The surface this nanobody covers on a Mammaliicoccus glyoxalase takes in loops, strands and part of a helix, and mixes nonpolar side chains with lysines and glutamates. Every structure and binding effect described here is a computer prediction, and none has been measured.

Target: MYQLKNWDHVQLSAPKGSEDKARYFYCNQLGFKEVEKPESLRGNGGVWFNINQIDLHIGIEEEFEPLKKAHPAINVENLDDLKEHLTNEKIEFKADNRFPDANRIHLLDPFGNRLEFIEKQ

Starting binder: EVQLVESGGGLVQTGDSLRLSCAASGSIPRLRIDAWFRQAPGKQRELVARVYILGLLQYADFAKVRFTISRDTAKQTVYLQMSSLRPEDTAVYYCAVTDILGDYWGQGTQVTVSS

Here is the predicted structure of the unmutated complex.
Amino acid sequence: MYQLKNWDHVQLSAPKGSEDKARYFYCNQLGFKEVEKPESLRGNGGVWFNINQIDLHIGIEEEFEPLKKAHPAINVENLDDLKEHLTNEKIEFKADNRFPDANRIHLLDPFGNRLEFIEKQ
Amino acid sequence: EVQLVESGGGLVQTGDSLRLSCAASGSIPRLRIDAWFRQAPGKQRELVARVYILGLLQYADFAKVRFTISRDTAKQTVYLQMSSLRPEDTAVYYCAVTDILGDYWGQGTQVTVSS
Repeated sequence: MYQLKNWDHVQLSAPKGSEDKARYFYCNQLGFKEVEKPESLRGNGGVWFNINQIDLHIGIEEEFEPLKKAHPAINVENLDDLKEHLTNEKIEFKADNRFPDANRIHLLDPFGNRLEFIEKQ
Repeated sequence: EVQLVESGGGLVQTGDSLRLSCAASGSIPRLRIDAWFRQAPGKQRELVARVYILGLLQYADFAKVRFTISRDTAKQTVYLQMSSLRPEDTAVYYCAVTDILGDYWGQGTQVTVSS
């Protein structure tokens, strides 16, 4: 009997030439660490990141178009502290407190990928 | 909310240059993706060029050599500089802005390139 466990990673896409902009946003602004790609995959472009138990891959896509609704959501502790940090980094976000036991925000990465951060009460 | 107004279109000859402007007004987002699209009669709307949040540029293959997108944040205006225009560039050109709240579109400006 197989057993599904947890996400191994999430992959988002970006246009060609995005690697340094992705590093700035995910590492410098959000605190991810860049992780080394397997040697066999280095020629494909893109960049891999990790923070805690979150593995995020930014893959290069020819003729990239950002999706409008599809997005990952990340659990966060101390969402108010994240909001303050994003404000200090001049990163705009949209707050949504309509869930009865959760607060969440949405924002765009530099490529228009939607990201959600959610804190359950 | 953001209102977008395109200008600079018109009738030109093959080989001419033309600069389109897209003036943004209203509640203008600081972080936004700016783009130009075009739609020729009977065809689907297609990307011409885009400026991403951190300044990365994207061009359609037909635009890579002849067109330049730029953004002037002081004027809240996005430009499309078109050179070496051809009859196949005849279309309505639309500017678009994307932010976390959604997509905003201008009403379009007609560019007609005669032989």

Numbering runs sequentially along each chain, without an antibody scheme. All swaps are in the binder. Each mutant is built from and compared with the reference, the best design so far.

Mutant 1 swaps Y to G at position 52, in CDR2, where tyrosine rests against the target's P15, F64 and F111. Does it still hold on as well as before?

Result: No, it is predicted to hold far less well, and no reliable pose emerges. Glycine probably leaves this nonpolar patch uncovered.

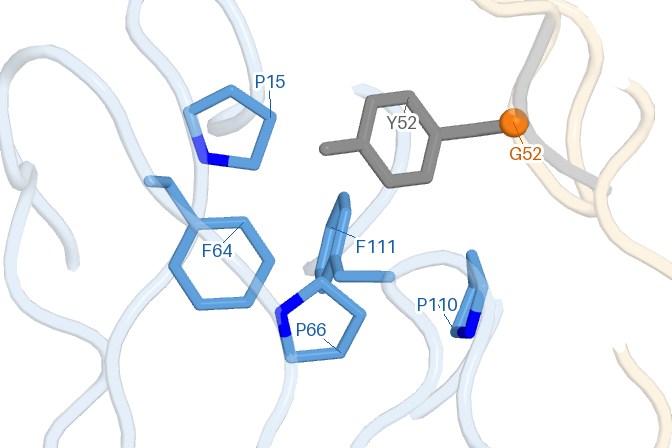
Y to G at 52, overlaid on the earlier pose near target P15, F64 and F111, with the old side chain gray, the new orange and the target blue. Dashes in these pictures mark polar contacts in a single prediction; the text goes by what most predictions agree on, which may be fewer bonds.

Mutant 2 swaps L to V at position 54 (CDR2) and D to F at 99 (CDR3). The leucine touches target K21 and P110; the aspartate grazes L108. Is this bad news for binding?

Result: Yes, very bad news in the prediction. Without a trustworthy pose, contacts cannot explain the loss, and either swap could be responsible.

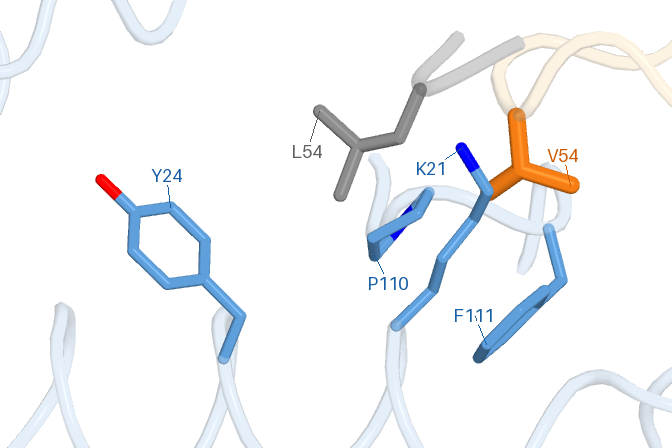
L to V at 54, near target K21, Y24 and P110.

Mutant 3 swaps L to Q at position 31, in CDR1. Leucine lies against target I91, and its backbone hydrogen-bonds to E92. Is binding impaired?

Result: Not at all; predicted binding is greatly enhanced, and this becomes the reference. Glutamine hydrogen-bonds to the backbone of target K90, suggesting that this stretch welcomes a neutral polar partner.

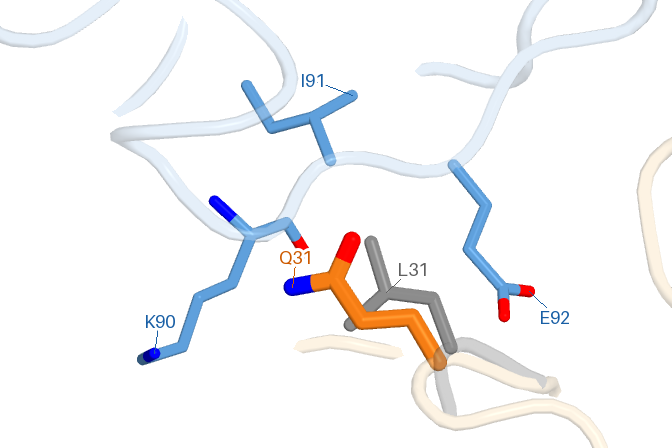
L to Q at 31, beside target K90, I91 and E92.

Mutant 4 swaps Y to F at position 52 and L to F at 101 (CDR3). Tyrosine now touches target P15, F64, P110 and F111; leucine touches K94. Which way does affinity move?

Result: Upward in the model, so both swaps carry forward. Binder F52 keeps all but P110, and F101 still meets K94. Shedding a hydroxyl may suit the nonpolar patch, or a ring may cover the lysine better; the effects are not separated.

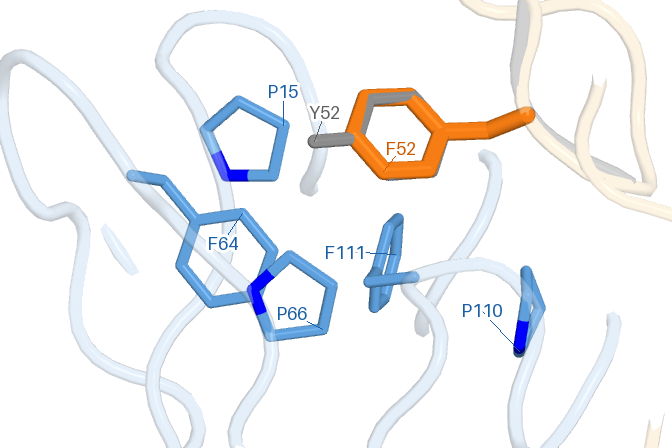
Y to F at 52, among target P15, F64 and F111.

Mutant 5 swaps F to L at position 52, replacing the ring that touches target P15, F64 and F111. Is the grip as good as before?

Result: No, the computed grip is much weaker. Leucine keeps P15 and F111 but misses F64. Being nonpolar is apparently insufficient without a ring's reach.

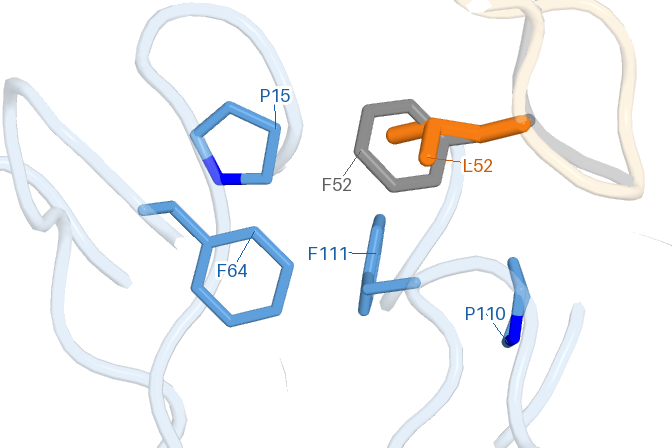
F to L at 52, near target P15, F64 and F111.

Mutant 6 swaps F to W at position 52, on that same patch, and D to Y at 103 (CDR3), where aspartate forms a salt bridge with target K68. Does this spell trouble for binding?

Result: Yes, the prediction is worse. Tryptophan adds target P66, tyrosine merely leans on K68, and binder Q58 loses its hydrogen bond to the target's F64 backbone. Crowding, the lost salt bridge or both may be the cost.

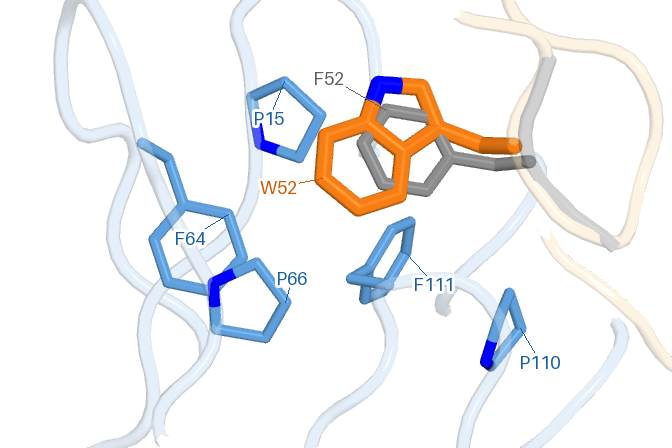
F to W at 52, near target P15, F64, P66 and F111.

Mutant 7 swaps L to E at position 54. Leucine touches target K21, Y24 and P110, with a backbone hydrogen bond to K21. Does binding suffer?

Result: Yes, modelled binding is impaired. Glutamate keeps the hydrogen bond but loses Y24 and forms no salt bridge with K21. The site seems to value nonpolar bulk over opposite charge.

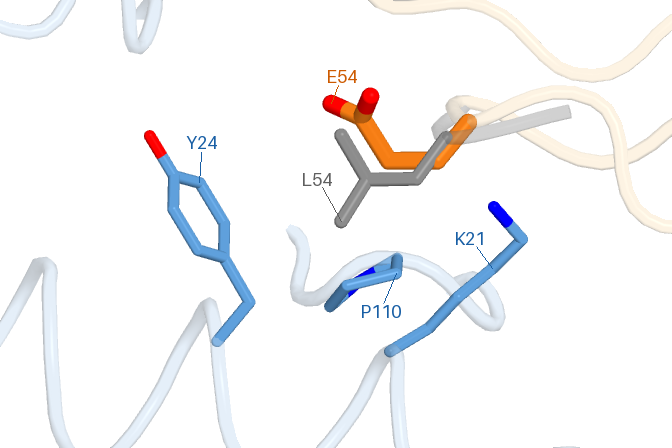
L to E at 54, beside target K21, Y24 and P110.

Mutant 8 swaps P to N at position 29, in CDR1, where proline only brushes target E92. In which direction does affinity go?

Result: Nowhere; predicted affinity stays about level, and the reference stands. Asparagine sits more closely against E92, but this contact seems to matter little.

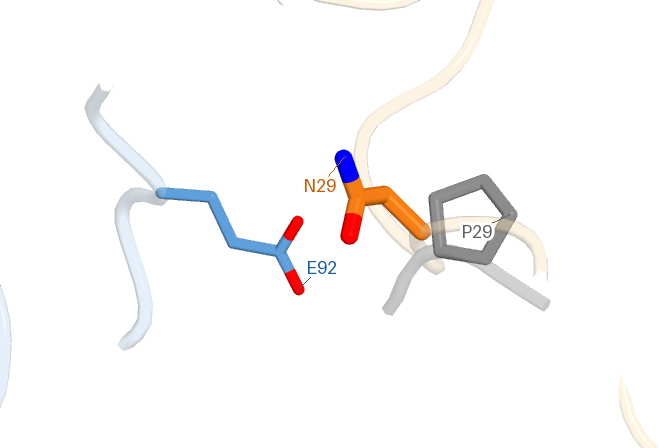
P to N at 29, beside target E92.

Mutant 9 swaps P to A at position 29 and D to T at 99. Proline brushes target E92, and aspartate now lies near that same negative charge. Does the binder hold on as well?

Result: Yes, and better by the prediction; both swaps join the reference. Alanine skims E92 and threonine L108, while binder Q31 gains a backbone hydrogen bond to target E92 and binder F101 reaches target F93. Relief of repulsion is plausible but unproven, since the two acids also drift apart in mutants that do not improve.

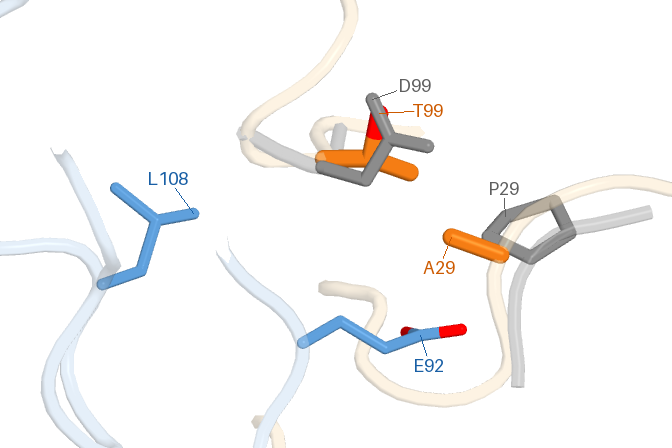
D to T at 99 and P to A at 29, near target E92 and L108.

Mutant 10 swaps D to E at position 103, the salt-bridge partner of target K68. Is that bad news?

Result: Neither good nor bad, as computed, and the reference is kept. Glutamate preserves the bridge, so either length of acid appears to fit.

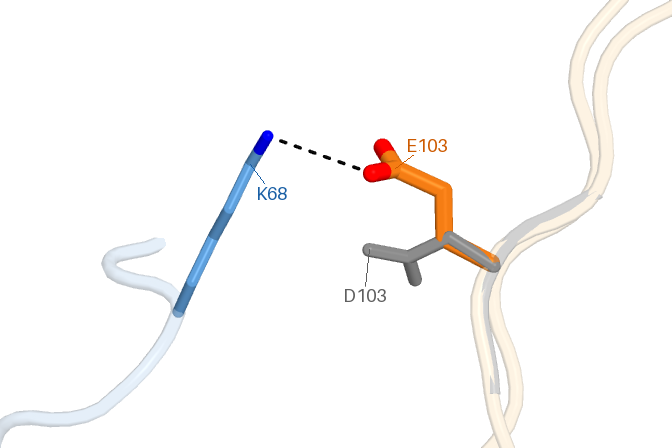
D to E at 103, facing target K68.

Mutant 11 swaps Q to K at position 31 and F to L at 101. Glutamine now touches target I91 and hydrogen-bonds to E92, including its backbone; phenylalanine covers F93 and K94. Is binding harmed?

Result: Yes, it is expected to weaken. Lysine shifts onto K90 and E92 and loses one hydrogen bond, while leucine leaves F93 and hardly reaches K94. Either loss could account for the drop.

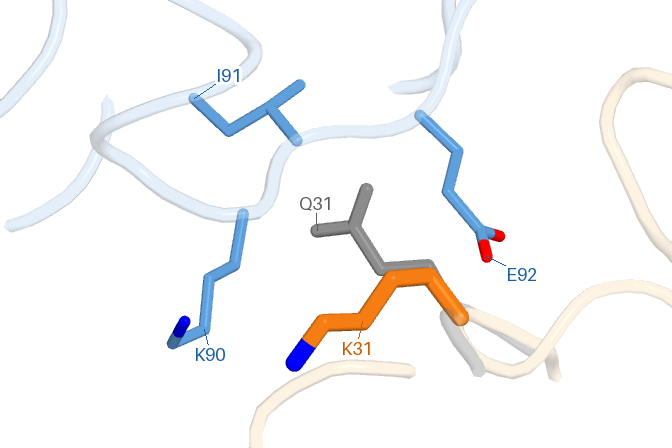
Q to K at 31, beside target K90, I91 and E92.

Mutant 12 swaps Q to E at position 31, beside target I91 and E92, and I to Y at 53 (CDR2). Isoleucine touches target L108 and P110, bonding to P110 backbone to backbone. Where does affinity head?

Result: Downward in the model. Glutamate keeps the hydrogen bonds but brings like charge to E92; tyrosine loses L108 and the backbone bond, scarcely meeting P110. Repulsion and poor fit may both contribute.

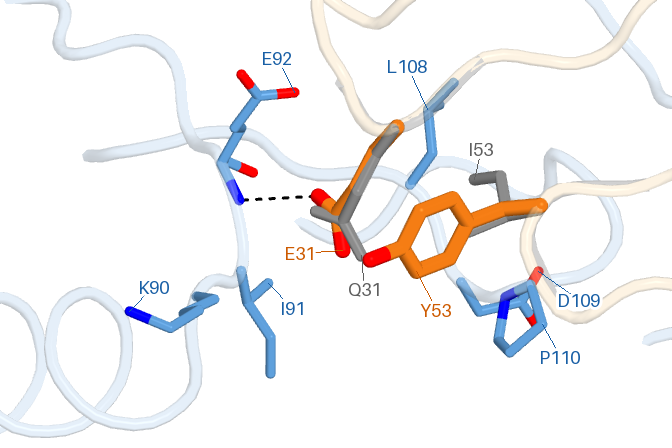
Q to E at 31 and I to Y at 53, near target E92, L108 and P110.

Mutant 13 swaps I to L at position 33 (CDR1) and D to S at 103. Isoleucine grazes target F111 and G112; aspartate pairs with K68. Does the hold remain as good?

Result: Yes, about as good in the prediction, and the reference stays. Leucine settles on G112, while serine finds no lasting partner. The salt bridge may be dispensable, unless the leucine offsets its loss.

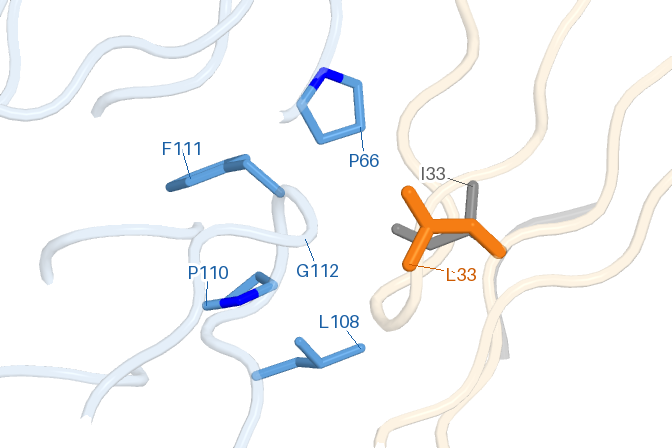
I to L at 33, near target F111 and G112.

Mutant 14 swaps Q to I at position 31, the hydrogen-bonding partner of target E92, and I to Q at 100 (CDR3), where isoleucine lies across target F93, H106, L107 and L108. Is this unwelcome news for binding?

Result: Yes, the predicted loss is large. Binder I31 touches E92 without hydrogen bonds, and Q100 retains only F93. Each swap probably mismatches its site's polarity, though their shares are unknown.

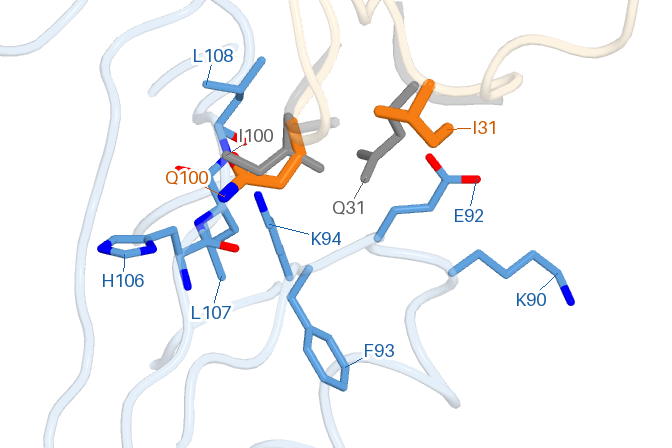
I to Q at 100 and Q to I at 31, near target E92, F93, H106 and L108.

Mutant 15 swaps I to F at position 53 and L to F at 56, both in CDR2. Isoleucine meets target L108 and P110; leucine meets P15, G17 and S18. Is binding impaired?

Result: Yes, according to the model. Binder F53 adds target D109 but loses the backbone bond to P110, and F56 trades G17 and S18 for K21 and F111. Binder L54 also loses its hydrogen bond to K21, so the rings may displace the loop.

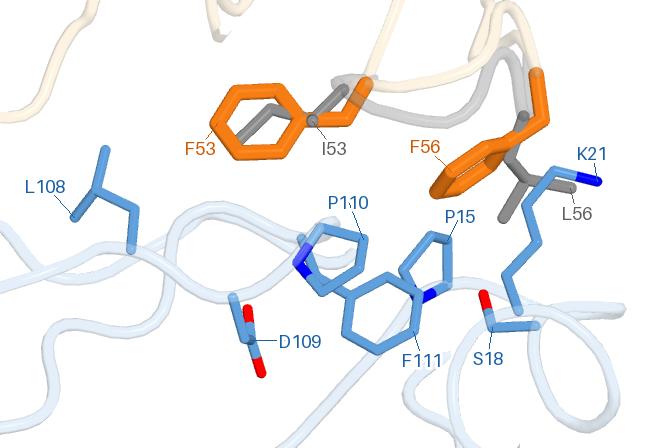
L to F at 56 and I to F at 53, near target P15, K21, L108 and P110.

Mutant 16 swaps L to F at position 56, by target P15, G17 and S18, and T to A at 99, where threonine brushes target L108. Which way does affinity shift?

Result: Sharply downward in the prediction, with no dependable pose to explain why. Both mutants with F56 fare poorly, but neither tests it alone.

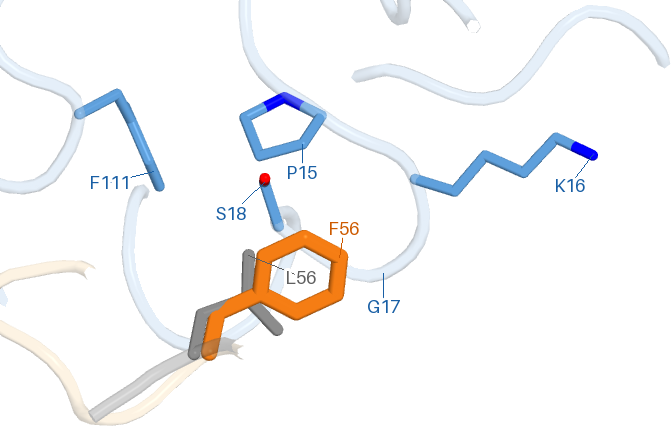
L to F at 56, overlaid on the earlier pose near target P15, G17 and S18.

The best design is mutant 9, carrying A29, Q31, F52, T99 and F101. It is predicted to bind far better than the start, with a confidently modelled interface.

Final binder: EVQLVESGGGLVQTGDSLRLSCAASGSIARQRIDAWFRQAPGKQRELVARVFILGLLQYADFAKVRFTISRDTAKQTVYLQMSSLRPEDTAVYYCAVTTIFGDYWGQGTQVTVSS

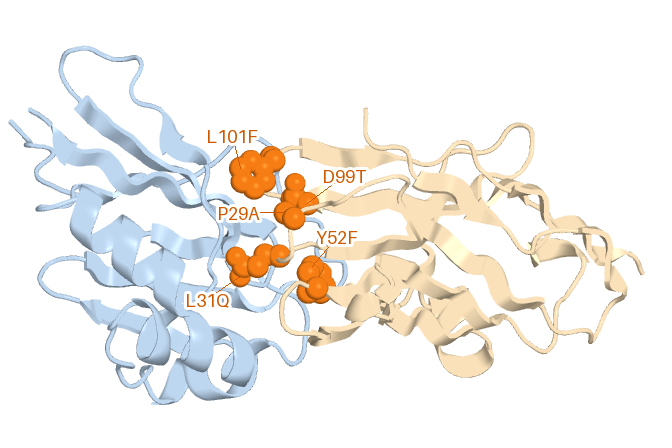
The final complex, with the target pale blue, the binder pale orange and side chains changed from the start as orange spheres.

Against this target, the predictions favor an aromatic ring, preferably phenylalanine, at binder position 52 over target P15, F64 and F111, and a neutral glutamine at 31 along the target's K90 to E92 backbone. Leucine at 54 suits target K21 and P110. Evidence from paired swaps also supports the binder's I53 and L56 beside it, I100 across target H106 to L108, F101 on target F93 and K94, and uncharged T99. Binder positions 29 and 103 appear tolerant. The predictions argue against losing the ring at 52 or placing an acid at 54 and, less certainly, against rings at 53 and 56, charge at 31 or a polar residue at 100.